User: The target is the Tc1-like transposase DDE domain-containing protein from Endopterygota.

Target sequence: MLEILILASIVFTDESTVTQDGIINLHNDHHWAEDNPHDIVQSKHQQQLSINMWAGIIGDNLIGPFVLPARLTGELYCNFLRENLNELLEEVPLNTIQWMWFMHDGTPAHFIRAARNFLNERFDNRWIGREGPTAWPARSPDLNPLDFYLWNHLKTIVYARPIENAEDLLQRVEQASQTIRQTAGIFQRIRDSIQRCYKACIEAQGGHFEHFL

Starting binder: MTKEEKKEKLEEILKAMEAILVRIKQIFQEVEKLDSGKNKKIIDRLREEHNALMAEYFKLLQEYYEINAQ

The predicted pose of the binder on its target:
Amino acid sequence: MLEILILASIVFTDESTVTQDGIINLHNDHHWAEDNPHDIVQSKHQQQLSINMWAGIIGDNLIGPFVLPARLTGELYCNFLRENLNELLEEVPLNTIQWMWFMHDGTPAHFIRAARNFLNERFDNRWIGREGPTAWPARSPDLNPLDFYLWNHLKTIVYARPIENAEDLLQRVEQASQTIRQTAGIFQRIRDSIQRCYKACIEAQGGHFEHFL
Amino acid sequence: MTKEEKKEKLEEILKAMEAILVRIKQIFQEVEKLDSGKNKKIIDRLREEHNALMAEYFKLLQEYYEINAQ
């Protein structure tokens, strides 16, 4: 119960990639009156379509997903934060934003000084990350709801049918995100799941929970 | 560190963390009673306290895991 007050103050953020499931078969049917076994069209290694995304969760809010460049550098990440984060947060209640702590993992793109300086200024040092004012505890289970819940759920919706092209993939991501936003009680279920795991870790009286270590 | 010393330290940390959570709850209850337009200074002070409590909570949690791993 009380741990939910900590979790409700954090916007958890993460990146994930969705890809076109499967290889597009470009069968060039060889037009023989009879089959020729040596006319097997070799499918060249087809470029797999992919979308790199950023998303956040705070309270009852799904932030984004926002489409990122295929290769996220520290400079591109910092540009994303400067140019896009405030707009993405517009749907979050002002009272939530004023108390909010920003969390991101220690991936190298997040580590760049310019990004850390932006977060220090934007959140008044209310952020958790590598080389930040506050670190996520070492040896703590990764309790990022995007990692253990959101991405899995979103990908399940996106991959329900074969994906035809990049436009289809983008449309499915948008539709999946709206489905998630409109699912009654989903954010409370996410919080309850995190709280149970977190509470179990805390209530281990000198022991530890191997499930979380 | 002995098993009893380890247990006692972990219990002290958990008690301190619980006190932080109780105080955070009190802060939000107090903020709910306030008018944000009329009480900006009080709310700003409570927000600063909340920031310090959040940082201390994660420091204690880190200490918990360090001791527990010994």
């Amino acid at each position: 119960m009380l741990e939910i007050l900590i979790l409700a103050s954090i916007v958890f953020t993460d990146e994930s990639t969705v890809t076109q499931d499967g290889i597009i078969n470009l069968h060039n049917d060889h037009h023989w009156a009879e089959d020729n076994p040596h006319d097997i069209v070799q499918s060249k290694h087809q470029q797999q379509l992919s979308i790199n995304m950023w998303a956040g969760i705070i309270g009852d809010n799904l932030i984004g997903p926002f489409v990122l460049p295929a290769r996220l550098t520290g400079e591109l990440y910092c540009n994303f934060l400067r140019e896009n984060l405030n707009e993405l947060l517009e749907e979050v209640p002002l009272n939530t934003i004023q108390w909010m702590w920003f969390m991101h993992d220690g991936t190298p793109a997040h580590f760049i000084r310019a990004a850390r300086n932006f977060l220090n200024e934007r959140f008044d040092n209310r952020w958790i990350g590598r080389e930040g004012p506050t670190a996520w505890p070492a040896r703590s289970p990764d309790l990022n709801p995007l990692d253990f819940y959101l991405w899995n759920h979103l990908k399940t919706i996106v991959y329900a049918r074969p994906i035809e092209n990049a436009e289809d993939l983008l449309q499915r991501v948008e539709q999946a995100s709206q489905t998630i936003r409109q699912t009654a009680g989903i954010f409370q279920r996410i919080r309850d799941s995190i709280q149970r795991c977190y509470k179990a870790c805390i209530e281990a009286q000198g022991g530890h929970f191997e499930h979380f270590l | 560190m002995t098993k009893e010393e380890k247990k006692e330290k972990l219990e002290e940390i958990l008690k301190a963390m619980e006190a932080i959570l109780v105080r955070i709850k009190q802060i939000f209850q107090e903020v709910e009673k306030l008018d944000s337009g009329k009480n900006k200074k009080i709310i700003d002070r409570l927000r600063e306290e909340h920031n310090a409590l959040m940082a201390e909570y994660f420091k204690l949690l880190q200490e918990y895991y360090e001791i527990n791993a010994q």

Expert: All structures and outcomes here are computed predictions, untested by experiment.

User: Binder L14 rests on target I202, and N51 on target R126. Should L14F/N51Q be considered a downgrade?

Expert: No, it is predicted to be a lateral move, so the starting design remains the parent. F14 meets target F209 instead, while Q51 keeps target R126, adds W101 and hydrogen-bonds to the D124 backbone, without evident benefit.

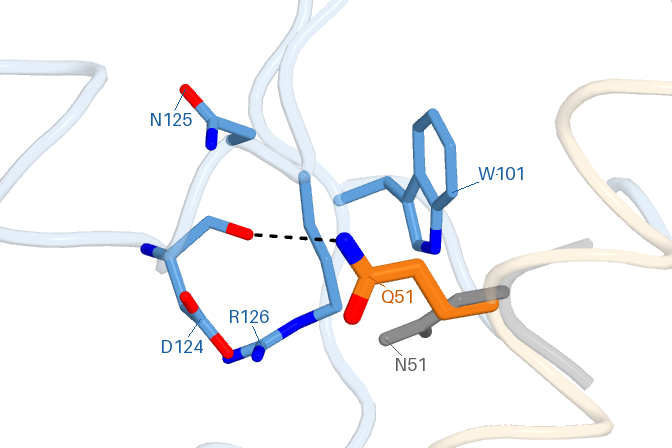
N51Q, with the old side chain gray, the new one orange, and target W101, D124 and R126 blue. In every panel, a dashed line is a polar contact in that particular model; the text goes by what most predictions agree on, which may be fewer bonds.

User: K25 touches target L5; F28, target W99; L61, target P137 and Y198; and Y65, target P137, R139 and S140. Does K25E/F28L/L61V/Y65F make a better binder?

Expert: No, a worse one, as modelled. L28 only grazes target W99, V61 loses target Y198, and F65 shifts toward target I202. Shrinking two hydrophobic side chains may loosen the fit.

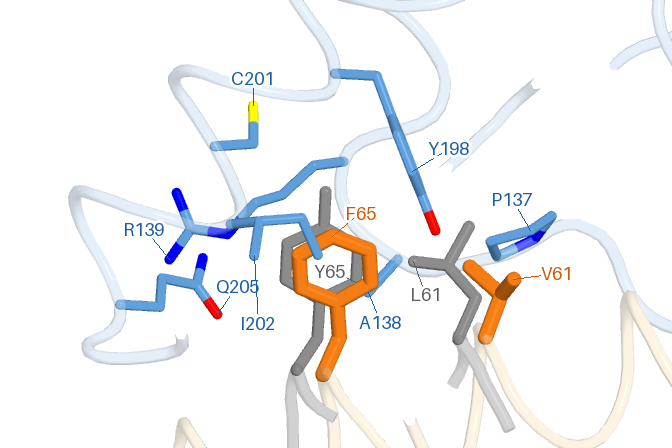
Y65F and L61V beside target P137, R139, Y198 and I202.

User: H50 hydrogen-bonds to target S9 and lies against W99. What's the verdict on H50F?

Expert: Favorable: stronger predicted binding, making this mutant the parent. F50 keeps target W99, and binder N51 gains a hydrogen bond to target W101. A nonpolar ring probably suits the neighboring tryptophan enough to outweigh the lost bond.

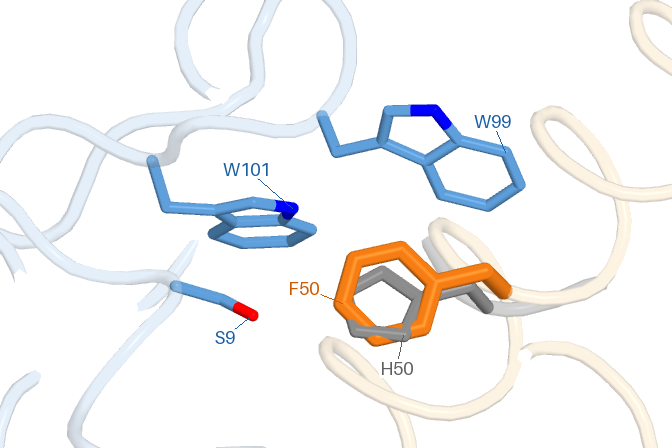
H50F beside target S9, W99 and W101.

User: F28 touches target W99, N51 target W101 and R126, and N68 target Q205, while A55 grazes target W101 and T134. Would F28Y/N51F/A55M/N68L be a stronger or weaker candidate?

Expert: Far weaker, the prediction suggests. Y28 trades target W99 for L5, and M55 meets target W101. F51 and L68 lose hydrogen bonds to target W101 and the Q205 backbone, a plausible cost of removing both amides.

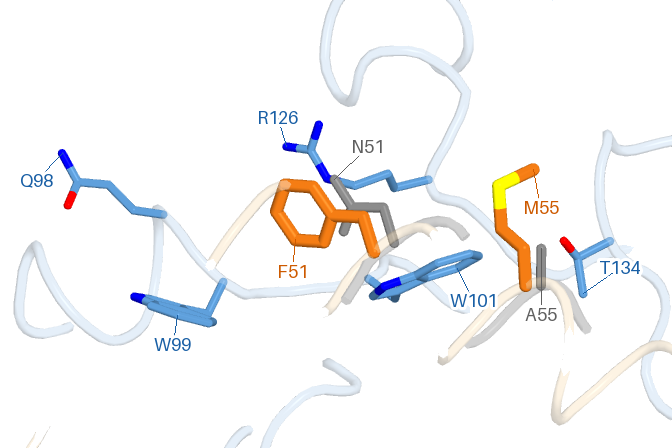
N51F and A55M beside target W99, W101 and R126.

User: Y64 leans on target I202. Is Y64N a downgrade from the parent?

Expert: No, essentially a sideways step in the prediction, and the parent stays. N64 merely brushes target Q205, so the ring seems dispensable.

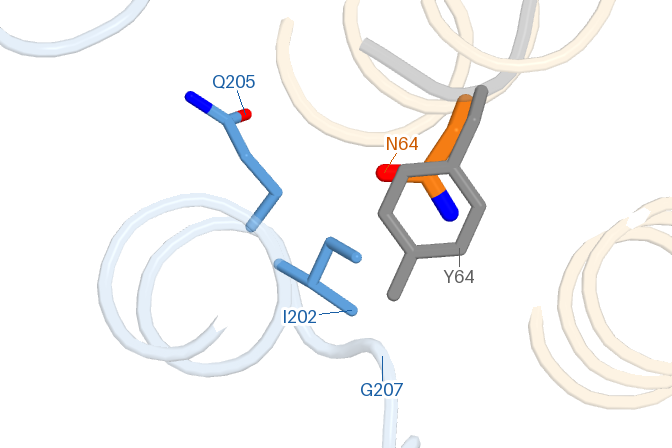
Y64N beside target I202, Q205 and G207.

User: N51 hydrogen-bonds to target W101 and touches R126. Does N51G improve the binder?

Expert: No, it is predicted to be far worse. G51 hardly reaches target W101. Losing the amide's contacts probably hurts, and glycine may also destabilize the second helix.

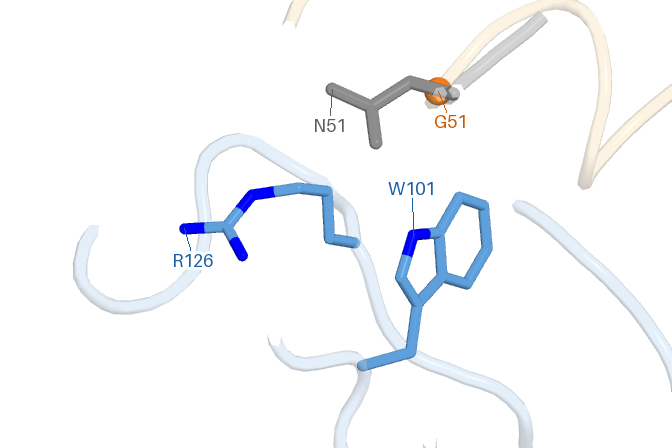
N51G beside target W101 and R126.

User: L21 contacts target L2 and I6, and K25 target L2 and L5. What's the binding verdict on L21A/K25A?

Expert: Favorable: binding is computed to strengthen, and this becomes the parent. A21 retains target L2, A25 skims target L5, and binder L14 gains target I202. Smaller, helix-friendly side chains may help the first helix settle.

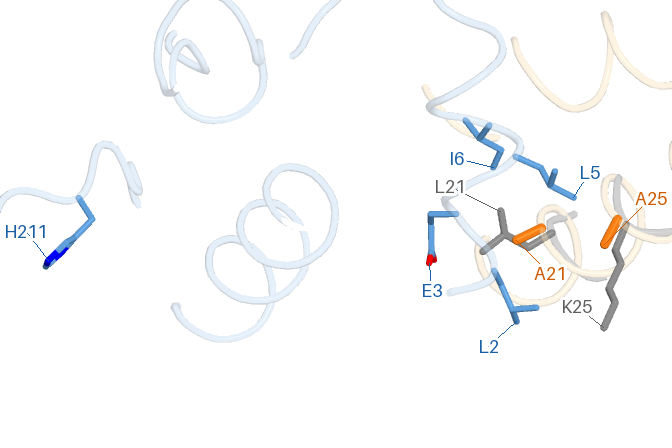
L21A and K25A beside target L2, L5 and I6.

User: L14 and Y64 contact target I202, Y65 target P137 and C201, and N68 target Q205. Would L14K/Y64N/Y65M/N68Q be stronger or weaker?

Expert: Stronger, by prediction, and all four replacements carry forward. K14 adds a salt bridge to target E203, and M65 preserves the tyrosine's contacts. N64 hydrogen-bonds to the target backbone at I202, and Q68 at C201 and I202. The charge pairing and backbone bonds may help, though no replacement can be credited alone.

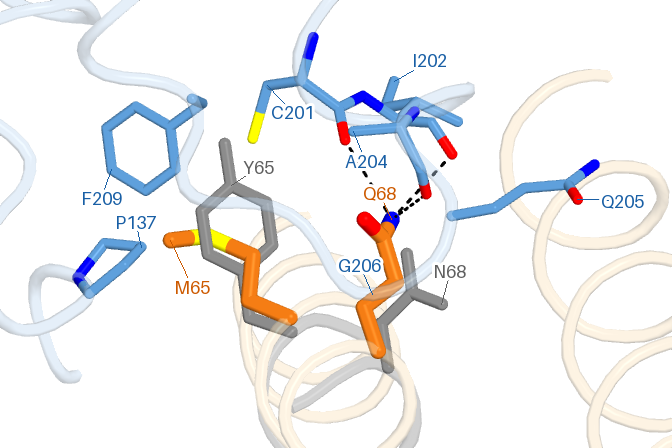
Y65M and N68Q beside target P137, C201, I202 and Q205.

User: Binder K3, K7, E11 and E30 have no lasting target contacts. Should K3E/K7E/E11K/E30K count as a downgrade?

Expert: Yes, a large predicted downgrade, with no reliable placement on the target. Direct contacts don't explain it; the charge reversals might disturb helix stability or longer-range electrostatics.

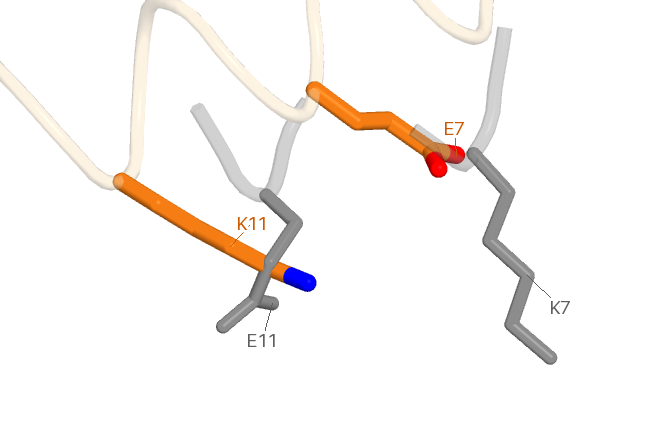
K7E and E11K overlaid on the parent's pose, with no target residue near enough to draw.

User: I43 grazes target W99. N51 hydrogen-bonds to target W101, Y57 to target E3, and Q68 to the target backbone. Does I43M/N51W/Y57L/Q68I make a better binder?

Expert: No, a far worse one in the prediction, which finds no dependable binding arrangement. Replacing three hydrogen-bonding residues with hydrophobic ones is a possible cause.

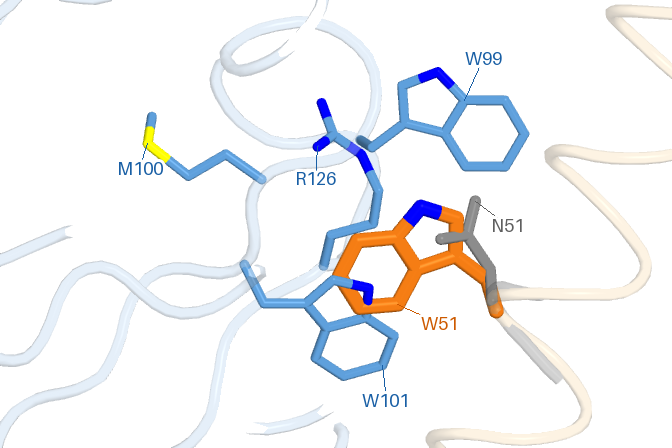
N51W overlaid on the parent's pose, beside target W99, W101 and R126.

User: Y57 contacts target E3 and I6, and F58 target I10, I128, T134 and Y198. What's the verdict on Y57M/F58M?

Expert: Unfavorable: weaker expected binding. M57 loses the hydrogen bond to target E3, and M58 gains target W136 but loses I10 and Y198. Flexible methionines probably fill this surface less well than aromatic rings.

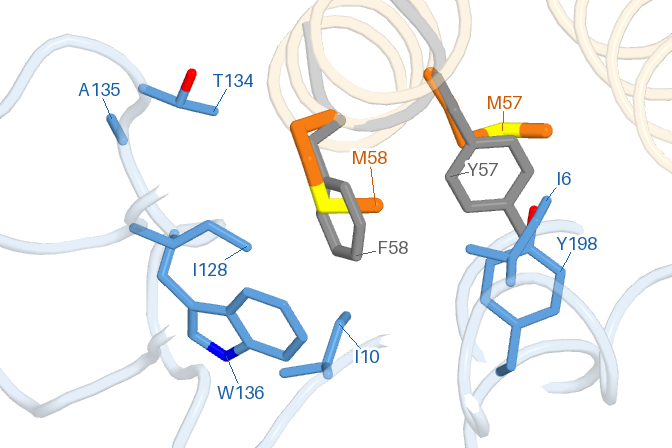
Y57M and F58M beside target I6, I10, I128, W136 and Y198.

User: K14 contacts target I202 and E203, A21 and V22 target L2, and M65 target P137 and C201. Would K14L/A21L/V22I/M65S bind more strongly or more weakly?

Expert: Far more weakly, it is predicted, with a placement too uncertain to read contacts from. Leucine cannot form the salt bridge and serine offers little hydrophobic surface, so both may contribute.

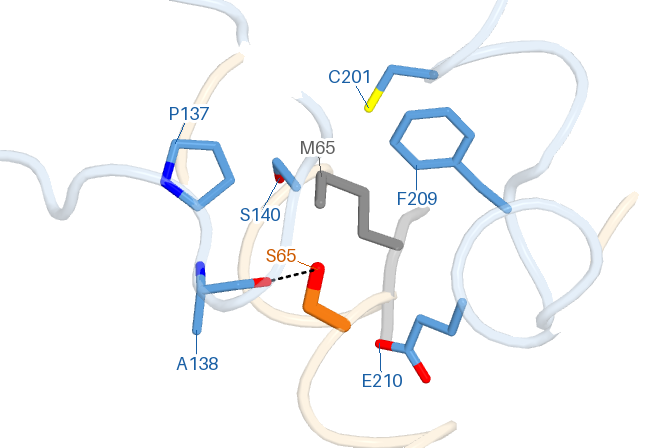
M65S with target P137, S140 and C201.

User: Q68 hydrogen-bonds to the target backbone at C201 and I202. Is Q68K a downgrade?

Expert: No, it is modelled as about level, so the parent stays. K68 keeps both bonds, adds one to the target A204 backbone and touches G206. Either long hydrogen-bond donor apparently serves.

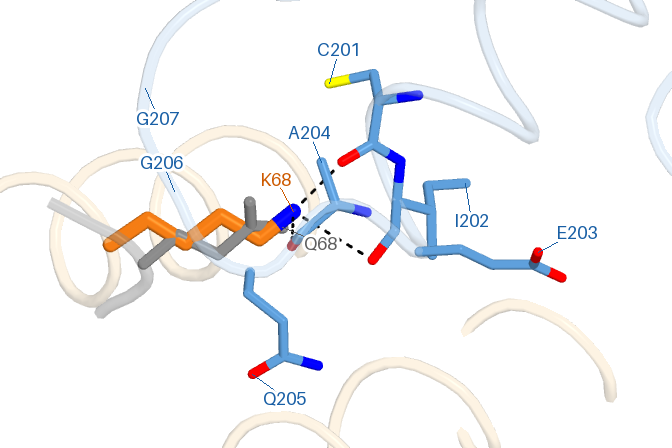
Q68K beside target C201, I202, A204 and G206.

User: K14 pairs with target E203, V22 touches target L2, Q68 bonds to the target backbone, and I67 has no consistent partner. Does K14L/V22I/I67V/Q68K improve the binder?

Expert: No, it is computed to be far worse. The binder shifts: L14 moves to target L2 and I6, I22 loses contact, K68 lacks the backbone bonds, and binder K7 takes over target E203. Since Q68K alone is tolerated, K14L is a plausible but unproven cause.

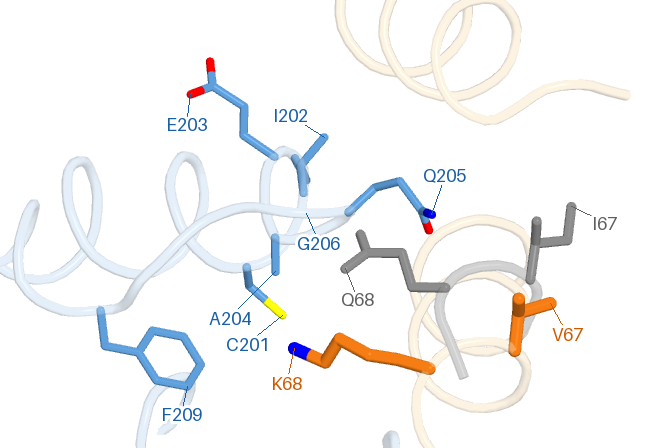
Q68K and I67V with target C201, I202 and A204.

User: K6 has no regular partner, M17 touches target I202, R47 target Q98 and W99, and Q68 target C201 and I202. What's the verdict on K6H/M17F/R47A/Q68T?

Expert: Unfavorable: weaker modelled binding. F17 keeps target I202, but A47 loses a hydrogen bond to the target Q98 backbone, and T68 exchanges its backbone bonds for contact with target G206. Binder K14's salt bridge also disappears. These polar losses probably add up.

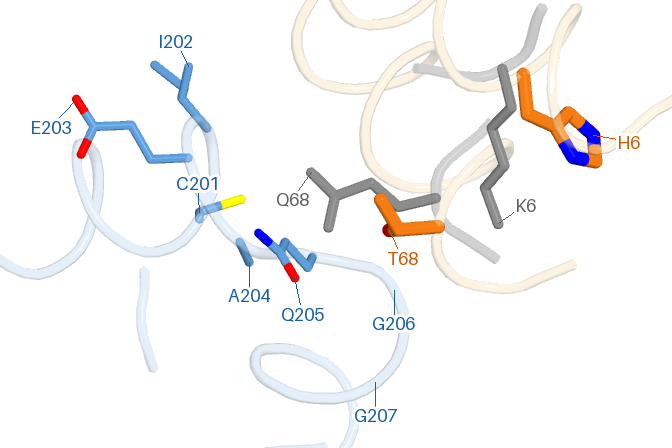
Q68T and K6H with target C201, I202, E203 and G206.

User: Which design is best overall?

Expert: The one carrying L14K/L21A/K25A/H50F/Y64N/Y65M/N68Q, predicted to be far better than the start, with a confidently modelled interface.

Final binder: MTKEEKKEKLEEIKKAMEAIAVRIAQIFQEVEKLDSGKNKKIIDRLREEFNALMAEYFKLLQENMEIQAQ

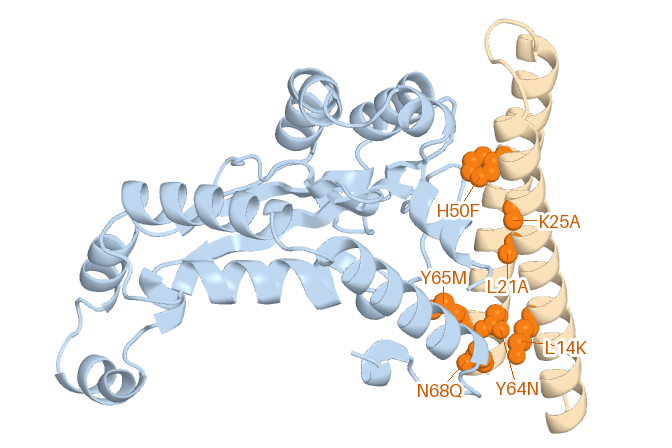
The final complex, with the target pale blue, the binder pale orange and side chains changed from the start as orange spheres.

User: What does this target want from a binder?

Expert: The predictions favor a hydrophobic center: binder F28 and F50 against target W99, M54 and aromatic Y57 and F58 over the patch including target I6 and I10, and L61 and M65 at target P137. Alanines are favored together at binder positions 21 and 25.

Around that center, they favor polar partners: an amide at binder position 51 for target W101, lysine at 14 for target E203, arginine at 47 for the target Q98 backbone, and glutamine or lysine at 68 for the target backbone near I202.

They argue against glycine at 51. From combined replacements, where blame is less certain, they also discourage bulky aromatics there, stripping away the polar partners, shrinking binder residues 28 and 61, and reversing several charges on the first helix, even away from the interface.